Mutations in a minibinder against an actinomycete polyketide cyclase

The target is a polyketide cyclase from Actinomycetes.

Target sequence: MVAATPRTAGTDVKGPIVAKTTQQPPEFADTAPYTVDYVHDCPAPVEAAFEVFKDNRGGTRWLGWFVTAVTPTSDPEHGVGSTRTVTFLYGLGSLEERFVAWEENRLWSFTATSFRPRFFSSFMERVTFEAVDETRCRIHYRAGIDFTALGRPFARPAIAFLNRAIVPTLERMSALAVEQLR

Starting binder sequence: QNYDYNEENLEKTAKIVKFFVKKTDDVVKLDEEEFNKIVNADGDEVLTKKEFLEEDIEILKDFLKNVPDKDSDLGKTIKAGIKYLEDLLKK

Computed backbone of the complex, before any changes:
């Protein structure tokens, strides 16, 4: 049983306010109140597809017009325990992520550690990769999501948006994977 | 840098900023009980209305720093939002 800690009202000199999310294991993609679940056929070898996901800074090329930066925040920049910041609209939104599962060419999973503004209470992704043959792979994107009381009235439209957006997003990812084979 | 500054994206972004400001305004005007149910039920921090408002102002100020054209409709929308929320702090 853990109670929330009140902020100290008498001291105004401190670091930035942190909008923490509840961290979730990869299995939350199966149990979350809201999920996105999409299977994408990628016309590139599994290794090429995974390299696109692994390239944090290159994420702005495929994640959508509203993602303006993907910045590694840990050293090493990859693997379990690595972290990154996804910046939306030059800072209007900011998502801090920590990788909780990582298997080269097979598994890529993070959990949010904070989201600013306070819209999500939890956000995580679990992405699995399966070679179909030497030139193609199948990608299973899953997200598990819960909303704060502040965000909950917008849950349905947000999930509808994510379900629409994931299709062209993974198509752009695939195009990059193919481009990089050359 | 990959954000495409065309008129459609600028209009969408300005609408999002206006919505953000309106939501912040609506939330800080709730009574204390309802404010706490909305803002403080799901986090591991407890925020006052002042702190919540300051956080949203900080978000807009960070956004404004990075907008390439601060005199665009978007830049003006962000500045107006900041001013509006700062005026709320004075209450």
């Amino acid at each position: 049983m853990v109670a929330a800690t009140p902020r100290t009202a008498g001291t105004d000199v401190k670091g930035p306010i942190v909008a923490k999310t509840t961290q979730q294991p990869p299995e939350f993609a199966d149990t979350a109140p809201y999920t996105v679940d999409y299977v994408h056929d990628c016309p590139a070898p599994v290794e090429a597809a995974f390299e696109v996901f692994k390239d944090n800074r290159g994420g702005t090329r495929w994640l959508g017009w509203f993602v303006t930066a993907v910045t590694p925040t840990s050293d090493p920049e990859h693997g379990v325990g690595s972290t990154r910041t996804v910046t939306f609209l030059y800072g209007l939104g900011s998502l801090e992520e920590r990788f909780v599962a990582w298997e080269e060419n097979r598994l890529w999973s993070f959990t949010a550690t904070s989201f600013r503004p306070r819209f999500f209470s939890s956000f995580m992704e679990r992405v699995t990769f399966e070679a179909v043959d030497e030139t193609r792979c199948r990608i299973h994107y899953r997200a598990g999501i819960d909303f704060t009381a502040l965000g909950r009235p917008f849950a349905r439209p947000a999930i509808a948006f994510l379900n629409r957006a994931i299709v062209p997003t993974l198509e752009r990812m695939s195009a990059l994977a193919v481009e990089q084979l050359r | 840098q990959n954000y495409d500054y065309n008129e459609e994206n600028l209009e969408k972004t300005a609408k999002i900023v206006k919505f953000f400001v309106k939501k912040t305004d609506d939330v800080v005007k709730l009574d204390e009980e309802e404010f706490n149910k909305i803002v403080n039920a799901d986090g591991d921090e407890v925020l006052t209305k002042k702190e919540f408002l300051e956080e949203d102002i900080e978000i807009l100020k960070d956004f404004l720093k990075n907008v390439p054209d601060k005199d665009s409709d978007l830049g003006k929308t962000i500045k107006a939002g900041i001013k509006y929320l700062e005026d709320l702090l004075k209450k």

All structures and binding effects described here are predicted by computation, and none has been measured.

1. The first round makes V46→I in a binder loop, where valine only grazes the target's A4, T5 and P6. Scoring places the mutation level with the starting design in predicted binding, so the latter remains the working design. Isoleucine holds no lasting contact with the target, which suggests that this position is too peripheral for an extra methylene to matter.

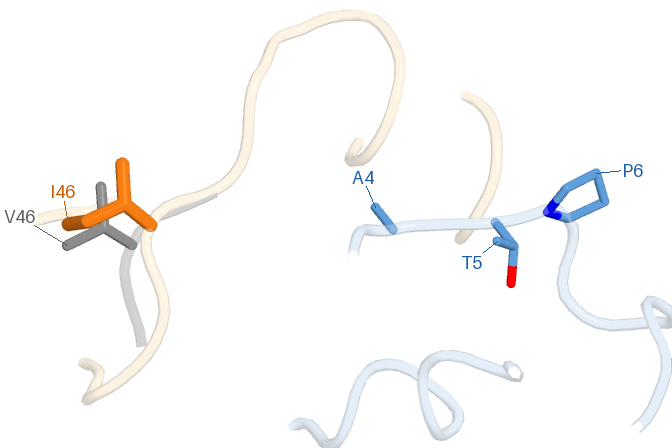
V46→I beside the target's A4, T5 and P6, with the old side chain in gray, the new one in orange and target residues in blue. These views use one predicted model apiece and draw its polar contacts as dashes; some don't hold up in repeat predictions, and the text doesn't count them.

2. The mutation I59→L alters a residue of the binder's third helix that rests against the target's L92, R116 and P117. There is reason to expect binding to be neither stronger nor weaker, and isoleucine stays. Leucine meets the same partners, so the site appears to accept either branching pattern in a nonpolar side chain of this size.

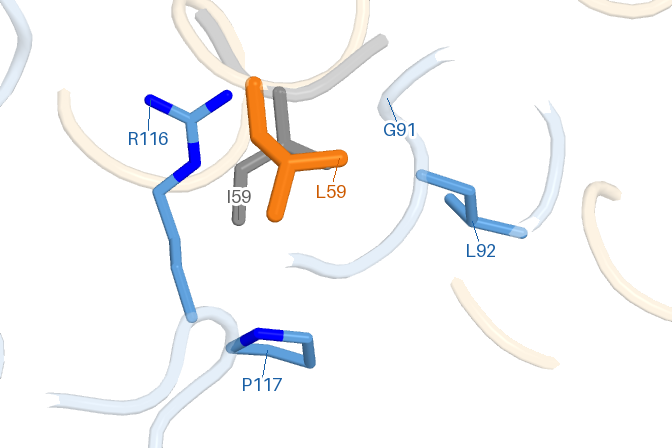
I59→L with the target's G91, L92, R116 and P117.

3. This round combines D44→F, V46→R and I59→V. The binder's loop residues D44 and V46 lightly brush the target, the former at A4 and K20 and the latter at A4 through P6, while I59 covers L92, R116 and P117. On this prediction, the mutations would weaken binding, and they are dropped. F44 lies against the target's K20 and R46 skims its R7, but V59 no longer reaches P117. Salt bridges from the binder's E45 to R118 and D62 to R116 also disappear, as does the contact of its F52 with L150. The smaller valine may underfill its site, though no single mutation can be blamed.

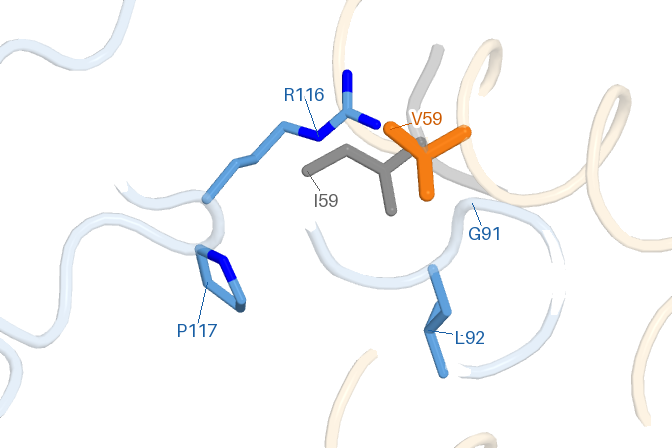
I59→V with the target's G91, L92, R116 and P117.

4. The mutation L47→Q replaces a binder loop leucine that leans on the target's R118. Scoring puts its predicted binding below that of the working design, and leucine is retained. Glutamine makes only glancing contact with R118, and the binder's E45 and E55 both lose their salt bridges to that arginine. Arginine has a hydrocarbon stem beneath its charged tip, and leucine probably steadies that stem so that the acids can pair with the tip.

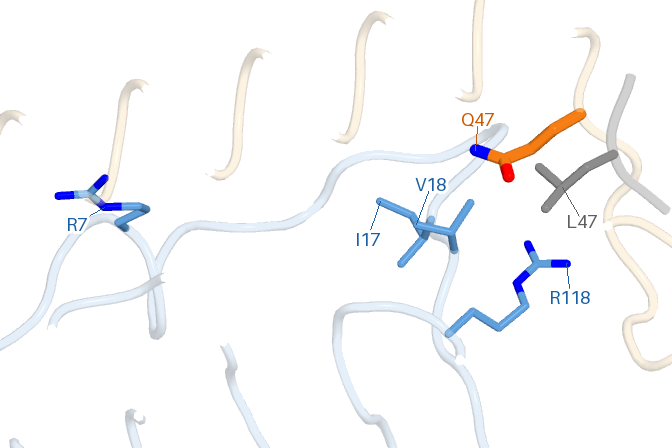
L47→Q with the target's R7, I17, V18 and R118.

5. The binder next receives K12→H, E51→R and N66→L. K12, in the first helix, lies on the target's W65. In the third helix, E51 just reaches R7 and I17, and N66 both contacts Y90 and hydrogen-bonds to its backbone. Weaker binding is expected, so the set is discarded. H12 keeps W65, and R51 meets the target's K14 and bonds to the backbone of G15. L66 stays against Y90, but its side chain cannot form a hydrogen bond. The binder shifts, bringing its L10 onto Y90 and its E58 onto I17. The lost bond may outweigh these gains, although the round cannot separate the causes.

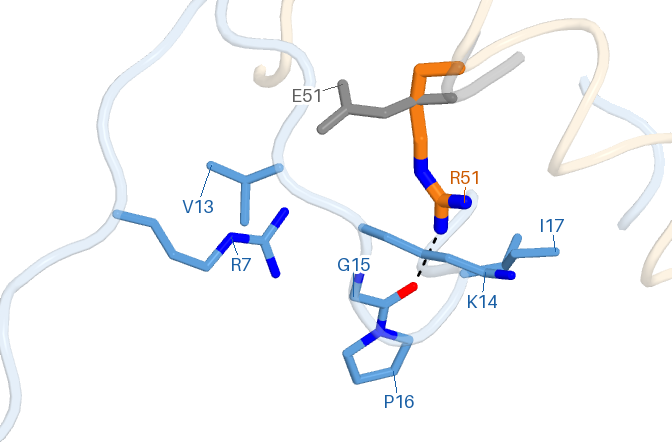
E51→R with the target's R7 and V13 through I17.

6. The mutation K23→H falls in the binder's first helix, where lysine rests on the target's F154. On this prediction, it would strengthen binding, and the variant becomes the working design. Histidine contacts the target's F119, L150, P153 and F154 and hydrogen-bonds to the backbone of L150. The binder repositions, its F20 gaining F119 and its Y3 leaving W65. A compact ring with polar nitrogens plausibly suits this nonpolar patch and its available backbone better than a flexible, charged chain does.

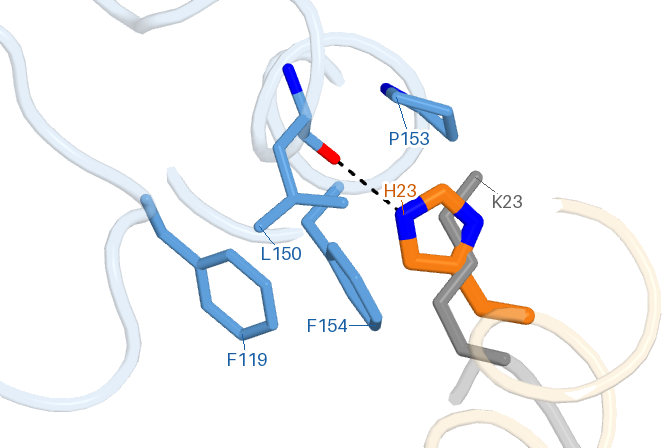
K23→H with the target's F119, L150, P153 and F154.

7. This round introduces L47→S, E55→D and F63→Y. The binder's L47 supports the target's R118, while in the third helix E55 touches I17 and pairs with R118, and F63 covers L89, Y90 and L92. Scoring ranks the combination beneath the working design for predicted binding, and it is set aside. Y63 keeps the same partners, and S47 trades nonpolar contact with R118 for a hydrogen bond. The shorter D55 still touches I17 but pairs with R116 instead. A loosened hold on R118 would agree with round 4, though these mutations are tested only together.

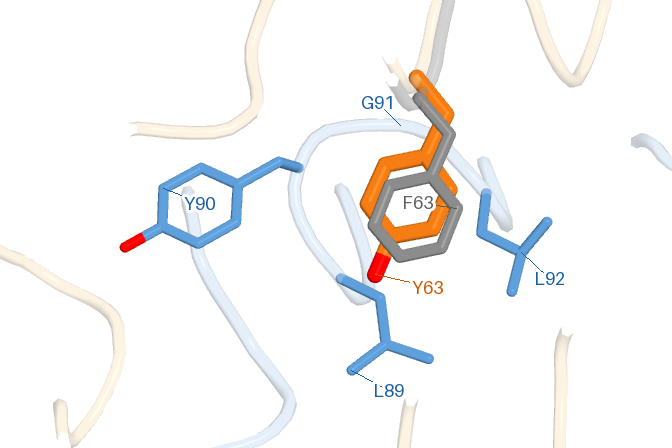
F63→Y with the target's L89, Y90, G91 and L92.

8. The mutation D42→N removes the charge from a binder loop residue that sits against the target's T148 and hydrogen-bonds to the backbone of A149. There is reason to expect little change in binding, and aspartate remains. Asparagine loses the hydrogen bond and only brushes the target's S121 and T148. The original contacts may therefore contribute little, perhaps because water competes for them.

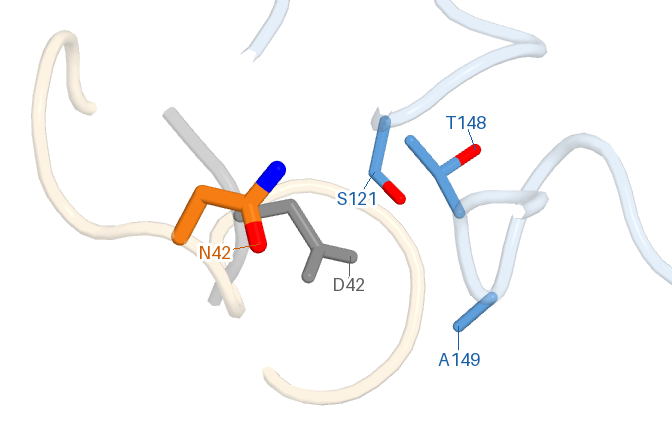
D42→N with the target's S121, T148 and A149.

9. The mutation F19→M changes a residue of the binder's first helix that, in the working design, scarcely reaches the target's F154. On this prediction, binding would be stronger, and M19 is carried forward alongside H23. Methionine settles against F154. Its flexible, sulfur-containing chain can probably adapt to the target's aromatic ring where a rigid phenyl group cannot.

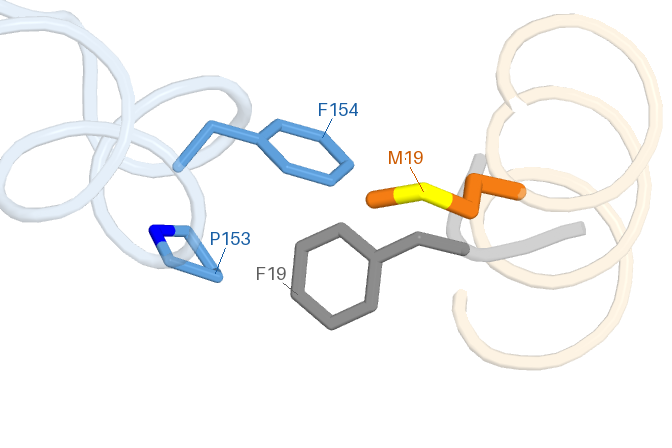
F19→M with the target's P153 and F154.

10. Farther along the same binder helix, V27→L enlarges a residue that sits against the target's L150. Scoring places its predicted binding below that of the working design, so valine is kept. Although larger, leucine makes only marginal contact with L150. The binder's V39 gains a backbone hydrogen bond to the target's R118, while its E55 switches from R118 to R116. Leucine's shape may fit poorly here and disturb the neighboring interface.

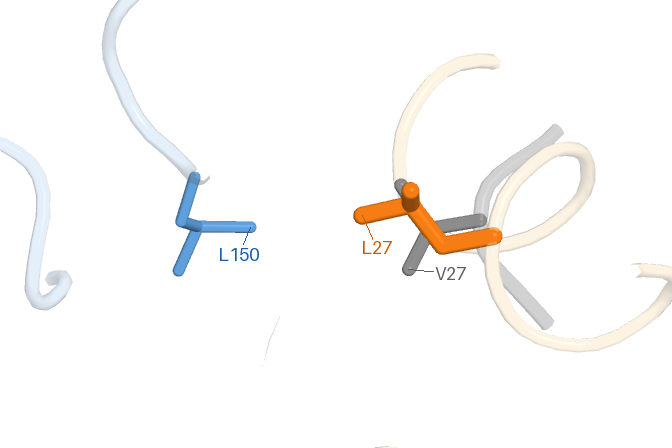
V27→L with the target's L150.

11. The mutation N2→R lies near the binder's amino terminus, where asparagine by now has no stable target contact. Binding is expected to be about the same, and the mutation is not adopted. Arginine merely skims the target's T68 and Y90, presumably too loosely for its length or charge to count.

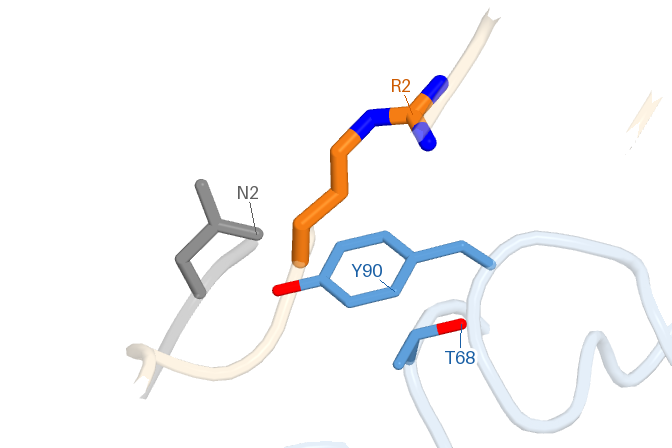
N2→R with the target's T68 and Y90.

12. The mutation E55→Q neutralizes the binder glutamate that contacts the target's I17 and R118 and forms a salt bridge with the latter. On this prediction, binding would be weaker, and glutamate stays. Glutamine keeps I17 but loses R118. Because the two side chains are nearly the same size, the negative charge is very likely what matters.

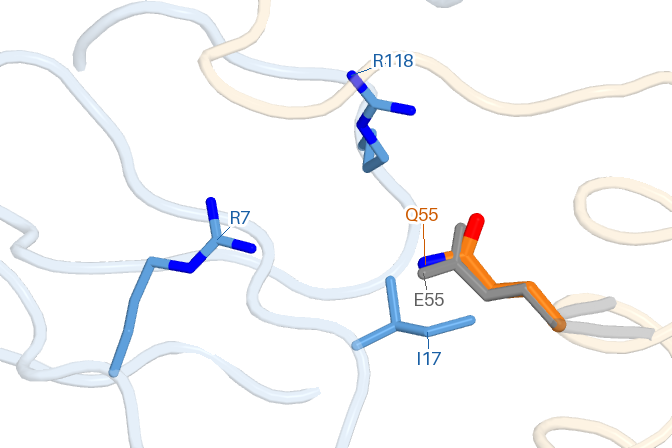
E55→Q with the target's R7, I17 and R118.

13. This round joins I16→F, E58→D and F63→N. The binder's I16, in the first helix, meets the target's L89. In the third helix, E58 hardly reaches R116, and F63 covers L89, Y90 and L92. Scoring places the combination above the working design in predicted binding, and all of its mutations are carried forward. F16 maintains contact with L89, D58 forms a salt bridge with R116, and the binder's F20 gains contact with L92. N63 hydrogen-bonds to the backbone of the target's L89 and Y90 while lying against G91 and L92. Its small amide may satisfy loop backbone groups that phenylalanine could only cover, but the credit belongs to the set as a whole.

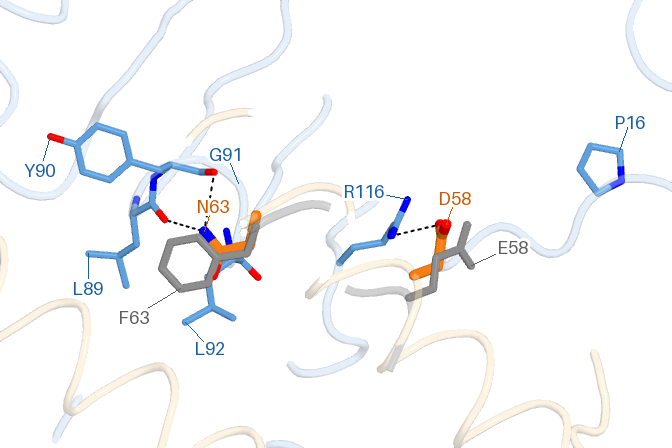
F63→N and E58→D with the target's P16, L89 through L92, and R116.

14. The mutation D73→V lies in the binder's fourth helix, where aspartate has no persistent contact with the target. There is reason to expect much the same binding, and aspartate is retained. Valine likewise finds no partner, as suits a position away from the interface. The salt bridge from the binder's D58 to the target's R116 disappears, which the contacts do not explain, but its loss at no evident cost cautions against crediting it with the gain in round 13.

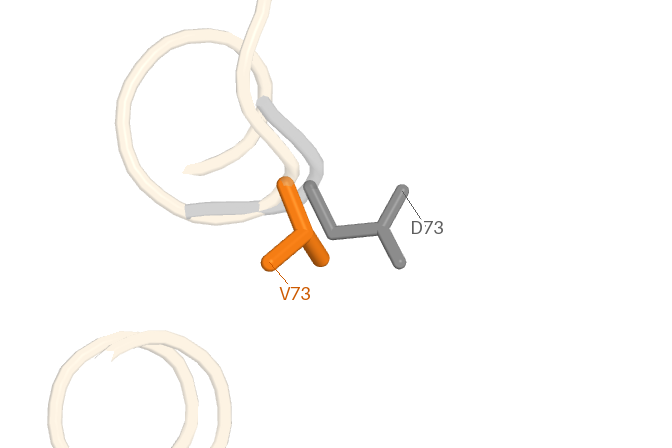
D73→V, with no target residue near enough to be drawn.

15. This round makes D4→W, E55→M and I59→Y. The binder's loop residue D4 rests on the target's W65, E55 pairs with R118, and I59 contacts L92, R116 and P117. On this prediction, binding would be weaker, and the working design stands. W4 spreads over the target's G64, W65 and R172 and bonds to the backbone of T60. M55 touches I17 and R118 but cannot form a salt bridge, and Y59 keeps R116 and P117 but loses L92. The binder's V39 gains a backbone bond to R118, whereas its L47 leaves R118 and its D58 loses the salt bridge to R116. Removing the charge at position 55 is a likely contributor, given round 12, and could mask any benefit from tryptophan.

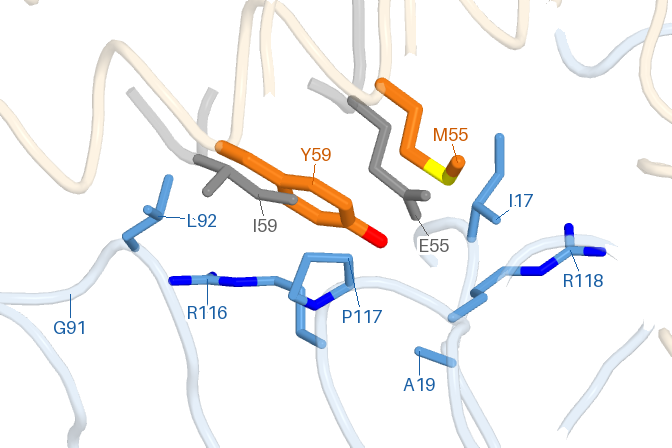
I59→Y and E55→M with the target's I17, A19, G91, L92, R116, P117 and R118.

The best design is that of round 13, carrying I16→F, F19→M, K23→H, E58→D and F63→N. It is predicted to bind far better than the starting design, and its interface is modeled with confidence.

Final binder sequence: QNYDYNEENLEKTAKFVKMFVKHTDDVVKLDEEEFNKIVNADGDEVLTKKEFLEEDIDILKDNLKNVPDKDSDLGKTIKAGIKYLEDLLKK

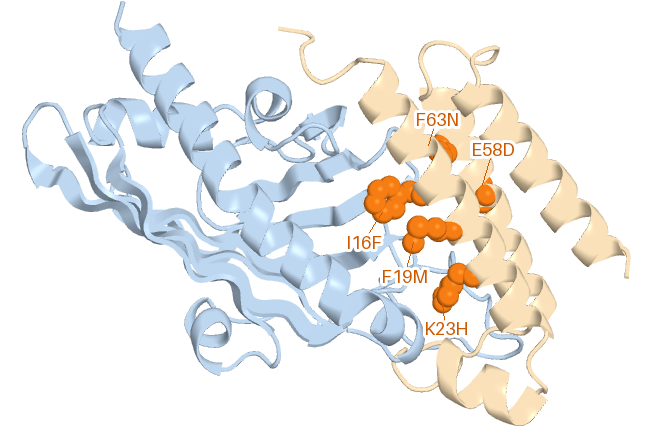
The final complex, with the target in pale blue, the binder in pale orange and side chains that differ from the start as orange spheres.

At the target's nonpolar patch around F119, L150 and F154, the predictions favor histidine at binder position 23, where it also bonds to the backbone, and compact valine at 27. Methionine is favored at 19, although its contact with F154 is not evident in the final model. At the target's R118, they favor nonpolar L47 together with negatively charged E55. Binder position 59 appears to suit isoleucine or leucine against the target's L92, R116 and P117, with the acids D58 and D62 beside R116. Along the target's L89 and Y90 loop, the favored design offers F16 for nonpolar contact and the amides N63 and N66 for backbone hydrogen bonds, though none of these is tested alone.

The predictions argue against a polar residue at binder position 47, a neutral one at 55 and leucine at 27. Aspartate at 55, valine or tyrosine at 59 and leucine at 66 are more tentatively disfavored, since they appear only in combinations. The single substitutions tried at binder positions 2, 42, 46 and 73 offer no predicted gain.